The starting design is a nanobody (VHH) of 126 residues, modelled against a bacterial DUF5615 domain-containing protein, or possibly one domain of it. All structures and binding effects described here come from prediction, and none has been measured.

Target sequence: MKLLFDQNLSFKLVQRLTVSFPGSKHIRDFALVREMDESIWVFAAKNGFTIVSKDSDFVHLSMVQGHPPKVVHVRFGNCSTNTILDRMIAHEHAIKEFISDSDESFLVLE

Starting nanobody, numbered sequentially along the chain: QVQLVESGGGLVQAGGSLRLSCAASGRTSSILATGWFRQAQGKEREFVATIFFLYDYIYYTNSVKGRFTISRDDATNTVYLQMNSLKPEDTAIYYCAANASRAFGREDSLSSYNYWGQGTQVTVSS

Predicted complex (target, then binder):
Amino acid sequence: MKLLFDQNLSFKLVQRLTVSFPGSKHIRDFALVREMDESIWVFAAKNGFTIVSKDSDFVHLSMVQGHPPKVVHVRFGNCSTNTILDRMIAHEHAIKEFISDSDESFLVLE
Amino acid sequence: QVQLVESGGGLVQAGGSLRLSCAASGRTSSILATGWFRQAQGKEREFVATIFFLYDYIYYTNSVKGRFTISRDDATNTVYLQMNSLKPEDTAIYYCAANASRAFGREDSLSSYNYWGQGTQVTVSS
């Protein structure tokens, strides 16, 4: 269950989530930071990533196209990377269950 | 636990209007989206419209675009379907449906919604 973090989330999240979500990357790791959302979408689908994002543009794609890829929309508000990390860890089971055991296309965390 | 109660159905002449209401009660803060589906006699239940609460996204099936408007009133936990320029082919039982989980599939899929109302009959005479 590997995550792909978009530009609006700190790449430091990847390093700190390695035990919980092995194989996770940031879009900077693939030179995708300046790419359009559709390009990131296709890349994530092709490479077995779940997209994690703070903005709603991937949710709109998910509603229209379904999965793959699955999308996790982070709605924690304006908070530190440490707070985002703590909440991602607190939702670890729910995220993994969503990725592996459901037919849903996106998950909202808040 | 979420409960949904539809109202506003009835008999109307072609070209007329009706406003359906879907009042939600229970754990309404957990609702992500509320939508309307309809089922004509002898047909499968089909998607009409959905509104997402967190995103203010609204989706319509093509046959109702420009005639139907979905809206919500957060103060009363009520979602409305304003149906204008009604046609005999709009005759159906209209069901309110809600997703009250934090995971969602497609807006037009029955499986995306885990709570359902009892339905309200809309009959459009020619």
């Amino acid at each position: 269950m590997k995550l792909l973090f978009d530009q609006n989330l700190s790449f430091k999240l990847v390093q700190r989530l390695t035990v919980s979500f092995p194989g996770s990357k940031h879009i900077r790791d693939f030179a995708l930071v300046r790419e359009m959302d559709e390009s990131i979408w296709v890349f994530a689908a092709k490479n077995g990533f779940t997209i994690v994002s703070k903005d709603s543009d991937f949710v709109h794609l998910s509603m229209v196209q379904g999965h793959p890829p699955k999308v996790v929309h982070v709605r924690f508000g304006n908070c530190s990377t440490n707070t985002i990390l703590d909440r991602m860890i607190a939702h670890e089971h729910a995220i993994k269950e969503f990725i592996s055991d459901s037919d849903e296309s996106f998950l909202v965390l808040e | 636990q979420v409960q949904l109660v539809e109202s506003g159905g009835g008999l109307v002449q072609a070209g007329g209007s009706l406003r359906l209401s879907c009042a939600a009660s229970g754990r309404t803060s957990s609702i992500l989206a509320t939508g309307w589906f309809r089922q004509a006699q002898g047909k499968e239940r089909e998607f009409v419209a959905t509104i997402f609460f967190l995103y203010d996204y609204i989706y319509y099936t093509n046959s109702v675009k420009g005639r139907f408007t979905i809206s919500r009133d957060d103060a009363t936990n009520t979602v409305y379907l304003q149906m204008n320029s009604l046609k005999p082919e709009d005759t159906a039982i209209y069901y309110c449906a809600a997703n009250a989980s934090r995971a969602f599939g497609r807006e037009d899929s029955l499986s995306s919604y885990n709570y359902w109302g009892q339905g309200t009959q809309v009959t459009v005479s020619s």

Two loops make most of the contact. In CDR2, the binder's F52, Y55, Y57 and Y59 lie against a helical face of the target that includes S56, V59, H60 and M63, with Y55 also hydrogen bonding to the target's H73. In CDR3, the backbones of R102 and F104 pair with a target strand at S105, F106 and V108, while R106 reaches the target's V64.

What does L32→W do in CDR1? It is predicted to be neutral. Leucine and tryptophan both rest against the target's F106, and the larger ring finds no new partner. The starting design stays.

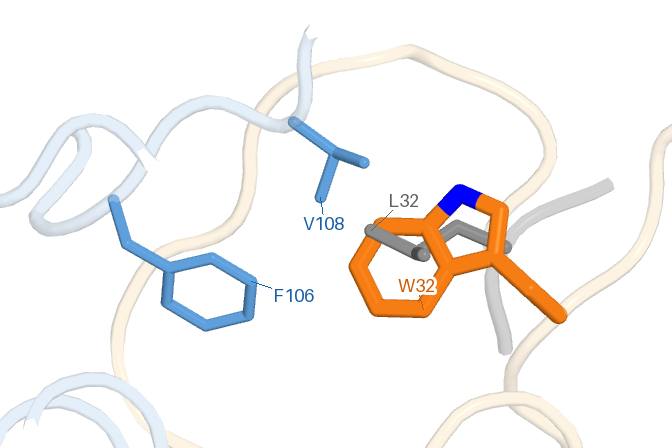
L32→W near the target's F106 and V108, with the old side chain gray, the new one orange and target residues blue. These views use one predicted model apiece and draw its polar contacts as dashes; the discussion ignores those that don't recur across predictions.

How does R102→K fare in CDR3? Predicted binding is much stronger, and this mutant becomes the best design so far. Lysine keeps the backbone hydrogen bond to the target's V108, though arginine's salt bridge to E110 disappears. Elsewhere, the binder's F52, L54 and Y55 gain contacts with the target's V59, V108 and R75, respectively, while L32 leaves F106 and Y55 leaves V59 and M63. The slimmer side chain may let the loops settle differently, but its own contacts do not explain the gain.

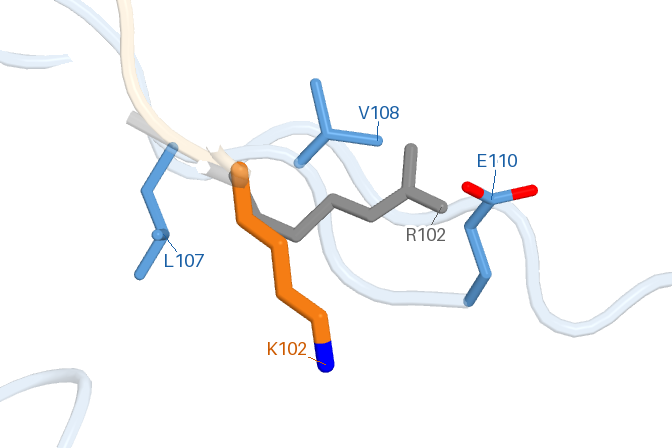
R102→K with the target's L107, V108 and E110.

What follows from Y55→E/Y59→E/R106→Y/E107→D, spread over CDR2 and CDR3? The mutant is far less likely to bind, by the model, and cannot be placed reliably on the target. The two tyrosines had hydrogen bonded to the target's H73, R75 and H60, while R106 and E107 held on around M63 to G66. Trading aromatic rings for charges on a partly hydrophobic face is plausibly costly, but no single substitution can be blamed.

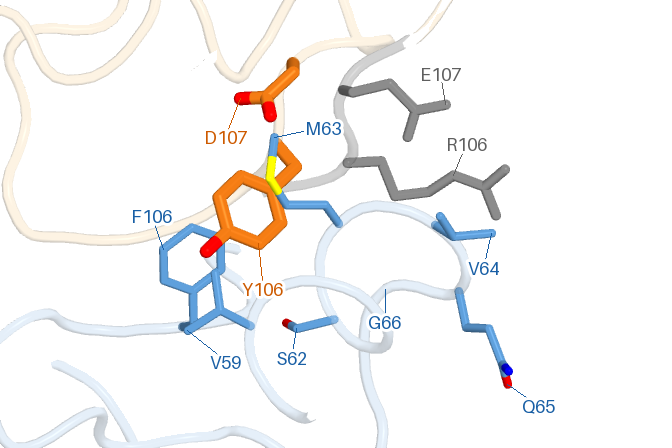
R106→Y/E107→D laid onto the earlier design's pose, beside the target's V59, S62 to G66 and F106.

And Y55→T on its own? It is predicted to be strongly deleterious, again leaving the binding position uncertain. Tyrosine lay against the target's S56 and H73 and hydrogen bonded to H73 and R75. Threonine also has a hydroxyl, but probably lacks the reach and broad surface to do that work.

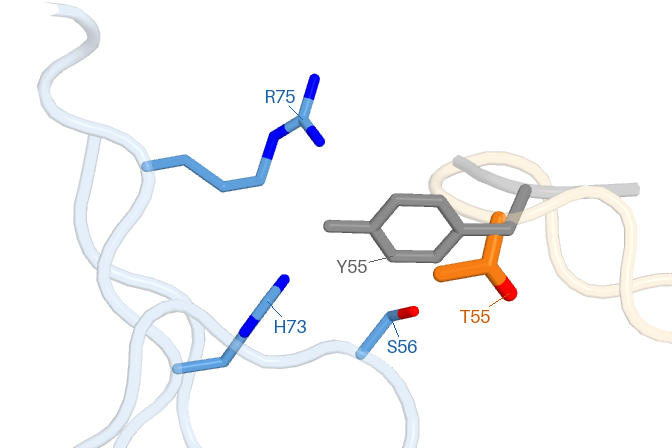
Y55→T with the target's S56, H73 and R75.

What happens with F104→M in CDR3? The modelled interface improves, and the substitution is carried forward. Methionine retains the contacts with the target's M63 and F106 and the backbone pairing with S105 and F106, adding a hydrogen bond from its backbone to S105. A flexible hydrophobic chain may fit between helix and strand more easily than a rigid ring.

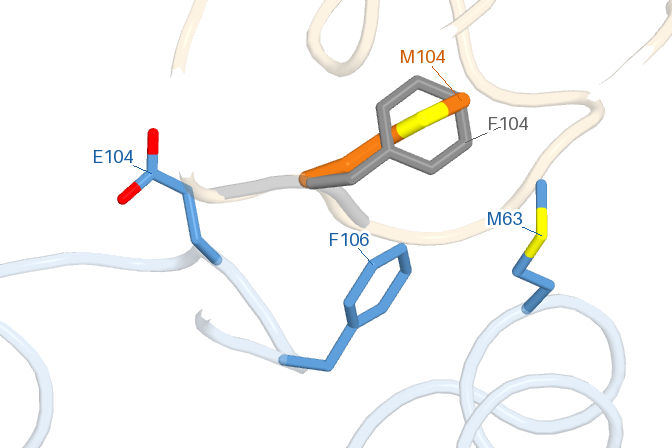
F104→M with the target's M63, E104 and F106.

Next door, what is the effect of A103→L? Predicted binding is much weaker, so alanine stays. Leucine adds the target's F98 to alanine's contacts with E104 and L107, and the binder's G105 gains a hydrogen bond to E104. However, the binder's L54 loses touch with V108, and the hydrogen bonds from Y55 to R75 and from M104 to S105 go. The extra bulk seems to displace the surrounding interface.

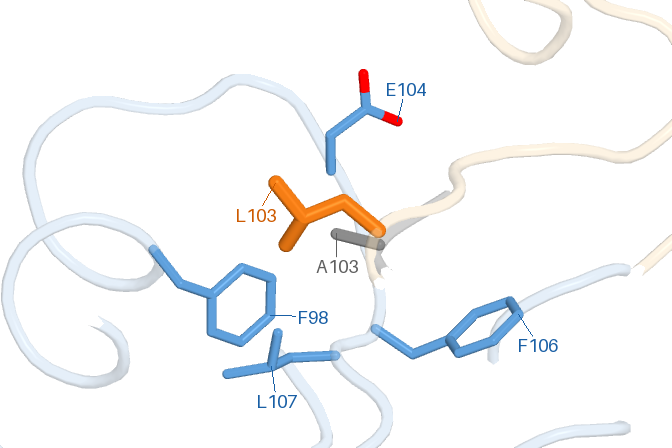
A103→L with the target's F98, E104, F106 and L107.

How does R106→K compare in CDR3? It ranks about level with the best design so far and is not adopted. Lysine still lies along the target's Q65 and G66 but lacks arginine's hydrogen bond to the V64 backbone, suggesting that this bond contributes little.

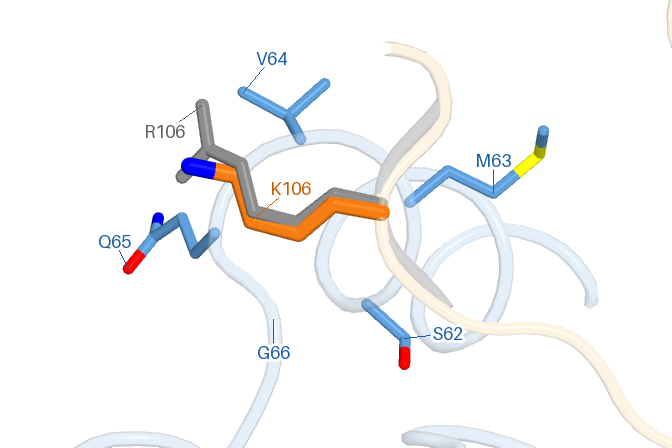
R106→K with the target's S62 to G66.

Back in CDR2, what comes of Y57→M? Predicted binding is essentially unchanged, and tyrosine remains. Methionine cannot reproduce the hydrogen bonds to the target's S56, but it still touches S56 and H60. Covering this patch may matter more than bonding to it.

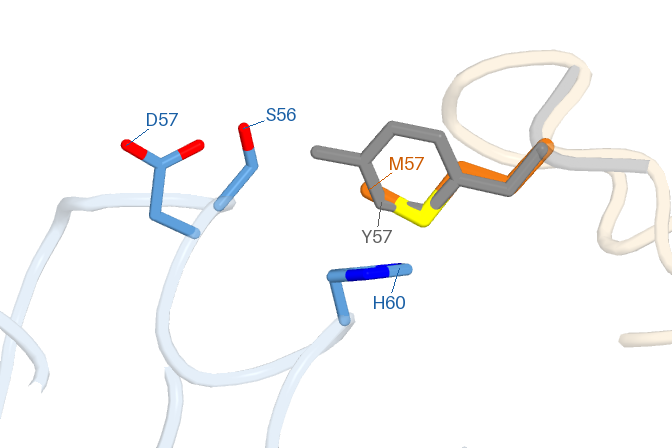
Y57→M with the target's S56, D57 and H60.

Where does the combination F52→I/S101→G/R106→K/E107→P lead? It ranks higher, and all four substitutions are carried forward. In CDR2, isoleucine touches only the target's M63, where phenylalanine also met V59 and F106. The binder's Y55 picks up both of those, and Y57 also reaches V59, although the hydrogen bonds from Y55 to R75 and from M104 to S105 are lost.

In CDR3, glycine gives up a faint contact with the target's E104, and lysine stays against Q65 and G66 without bonding to V64. Proline, which has no backbone NH, loses the hydrogen bond to M63 but still rests on it. Repacking or a stiffer loop could explain the gain, but the credit belongs to the set, since only R106→K has been tried alone, with no clear effect.

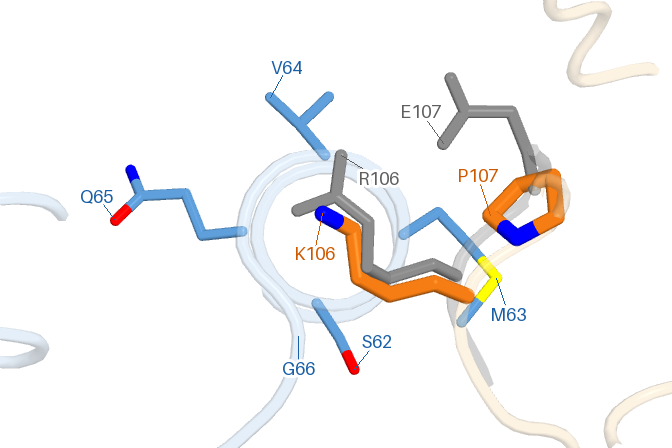
R106→K/E107→P with the target's S62 to G66.

What does M104→N do to this design? It is predicted to be highly deleterious, and the model finds no dependable placement for the binder. Methionine sat against the target's M63 and F106. A short polar amide is probably a poor match for those hydrophobic neighbors, even though its backbone could in principle still pair with the strand.

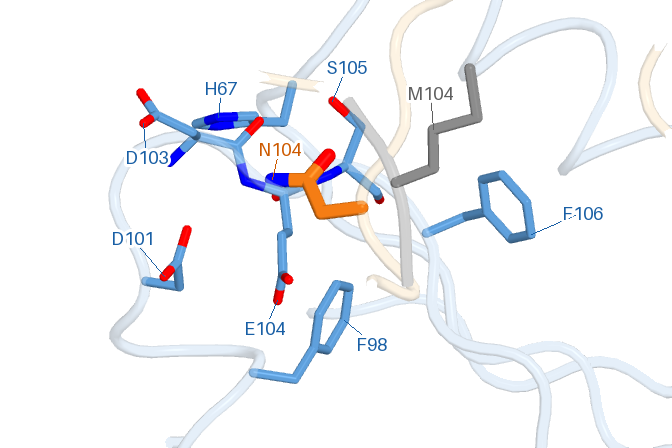
M104→N laid onto the earlier design's pose, with the target's H67, F98, D101 and D103 to F106.

How does Y57→M behave now that its surroundings have changed? It is again predicted to be neutral and is not kept. The hydrogen bonds to the target's S56 vanish while contact with V59 and H60 survives, so they appear dispensable in both settings.

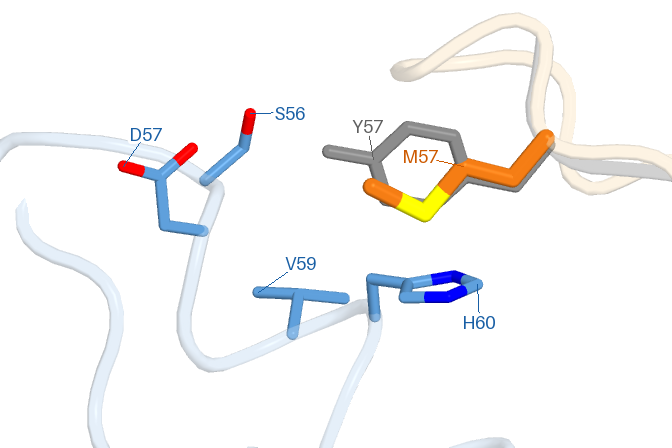
Y57→M with the target's S56, D57, V59 and H60.

Further along CDR3, what about S111→D? The ranking hardly moves, and serine stays. It only grazed the target's D103, and aspartate makes no lasting contact, as expected of a peripheral position. The binder's M104 also slips away from the target's M63 without evident cost.

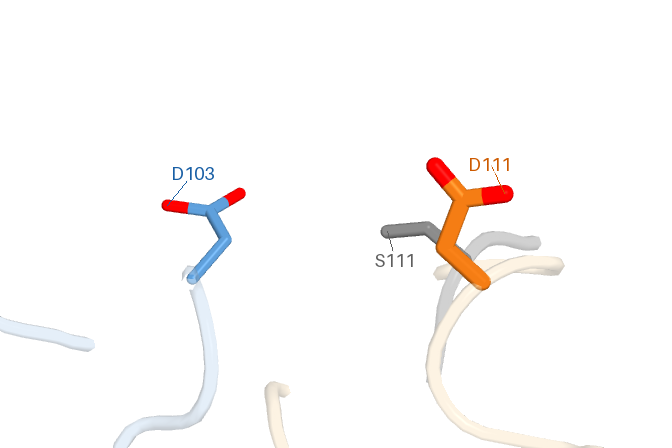
S111→D near the target's D103.

What is the result of M104→I? Predicted binding is weaker, so methionine is retained. Isoleucine keeps the contacts with the target's M63 and F106 and the backbone pairing, and even adds a hydrogen bond to S105. The contacts do not explain the decline, though a chain that branches close to the backbone may fit less comfortably.

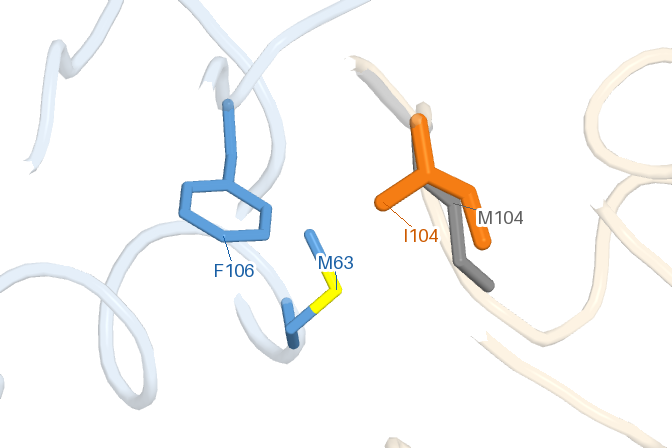
M104→I with the target's M63 and F106.

How does Y57→F/M104→F/K106→R/P107→A turn out? The modelled interface deteriorates sharply, and the mutant is set aside. The binder's F57 keeps the target's V59 and H60 but cannot hydrogen bond to S56, and F104 keeps F106 but loses M63. R106 gains hydrogen bonds to the backbones of V64 and Q65, while A107 trades side-chain contact with M63 for a backbone hydrogen bond. Position 104 is a suspect given its history, but this mutant cannot isolate it.

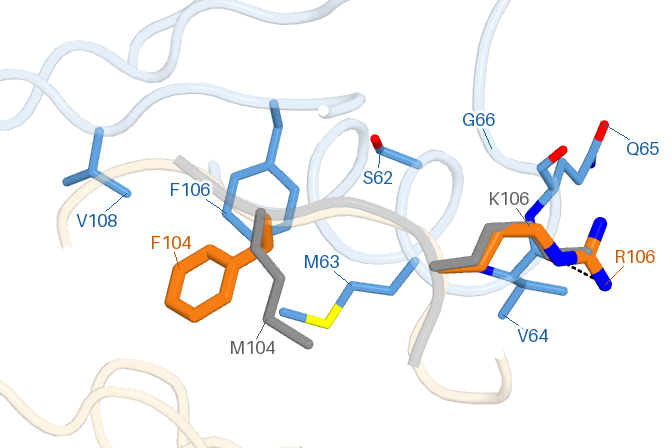
K106→R/M104→F with the target's S62 to G66, F106 and V108.

What difference does D56→G make in CDR2? The mutant is about as likely to bind, by the model, and aspartate is left in place. Neither residue holds a steady contact with the target. The binder's M104 again loses touch with the target's M63 at no clear cost.

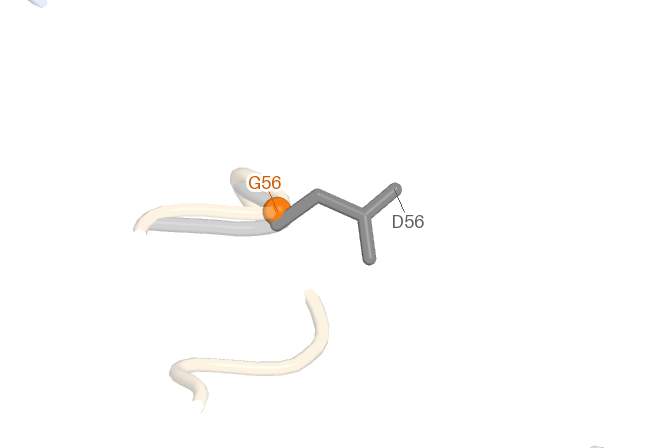
D56→G, with no target residue close enough to be drawn.

What does K106→R do alone? It is predicted to be neutral, so lysine stays. Arginine hydrogen bonds to the backbones of the target's V64 and Q65 and still touches G66, yet earns no advantage. The two long basic side chains appear interchangeable here.

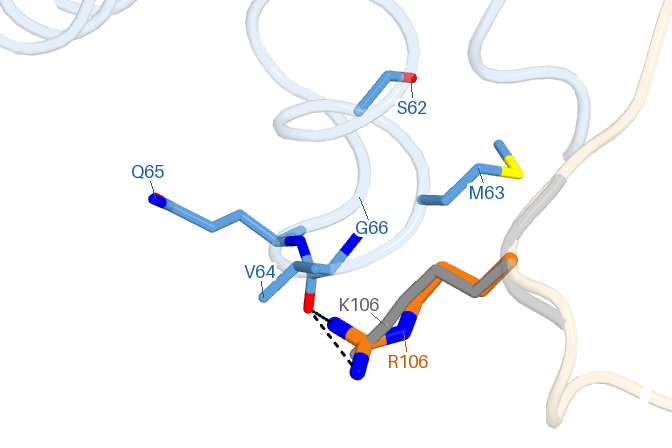
K106→R with the target's S62 to G66.

And M104→F alone? It ranks far lower and is not adopted. Phenylalanine keeps the backbone pairing and the contact with the target's F106 and adds a hydrogen bond to S105, but it leaves M63, which the binder's Y55 and Y57 now touch. Other mutants lost that contact harmlessly, so poor accommodation of the ring is a likelier cause. This substitution could account for much of the decline seen with Y57→F/M104→F/K106→R/P107→A.

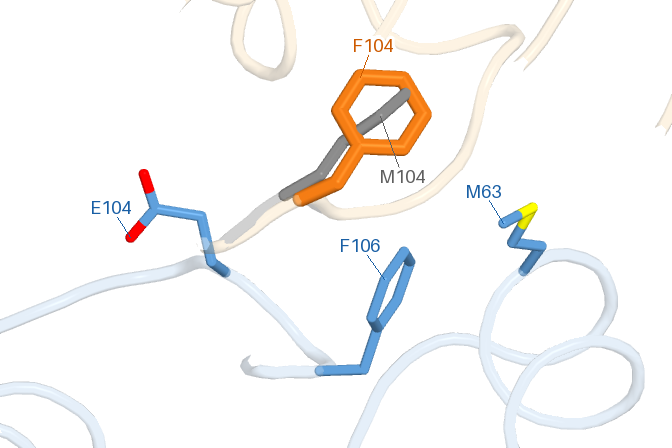
M104→F with the target's M63, E104 and F106.

The best design overall carries F52→I/S101→G/R102→K/F104→M/R106→K/E107→P. It ranks far higher than the start, and its interface is predicted with confidence. In this model, the binder's K102 does form a salt bridge with the target's E110, and L32 again touches F106, so their earlier absence may not have been meaningful.

Final nanobody: QVQLVESGGGLVQAGGSLRLSCAASGRTSSILATGWFRQAQGKEREFVATIIFLYDYIYYTNSVKGRFTISRDDATNTVYLQMNSLKPEDTAIYYCAANAGKAMGKPDSLSSYNYWGQGTQVTVSS

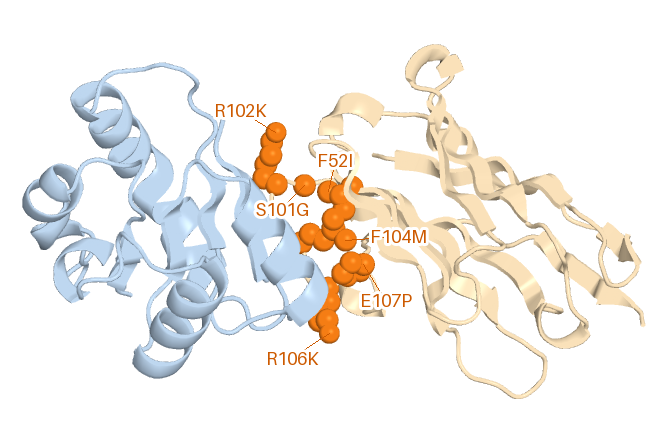
The whole final complex, with the target pale blue, the binder pale orange and side chains that differ from the start as orange spheres.

Against this target, the predictions favor a binder that covers the helical face around V59, H60 and M63 while pairing its CDR3 backbone with the strand from S105 to V108. Along that strand, they prefer lysine to arginine at binder position 102, a small alanine at 103, and flexible, hydrophobic methionine at 104. In CDR2, they favor tyrosine at 55, reaching the target's H73. The binder's Y59 stays against H60 and M63, though it was never changed alone, and I52, G101 and P107 are supported only as a group.

There is more freedom elsewhere in the binder: leucine or tryptophan at 32, tyrosine or methionine at 57, lysine or arginine at 106, and the alternatives tried at 56 and 111. The predictions argue against shortening Y55, adding bulk at 103, or putting a polar, branched or aromatic side chain at 104. They also give little reason to chase extra hydrogen bonds, which several mutants gained without any improvement in predicted binding.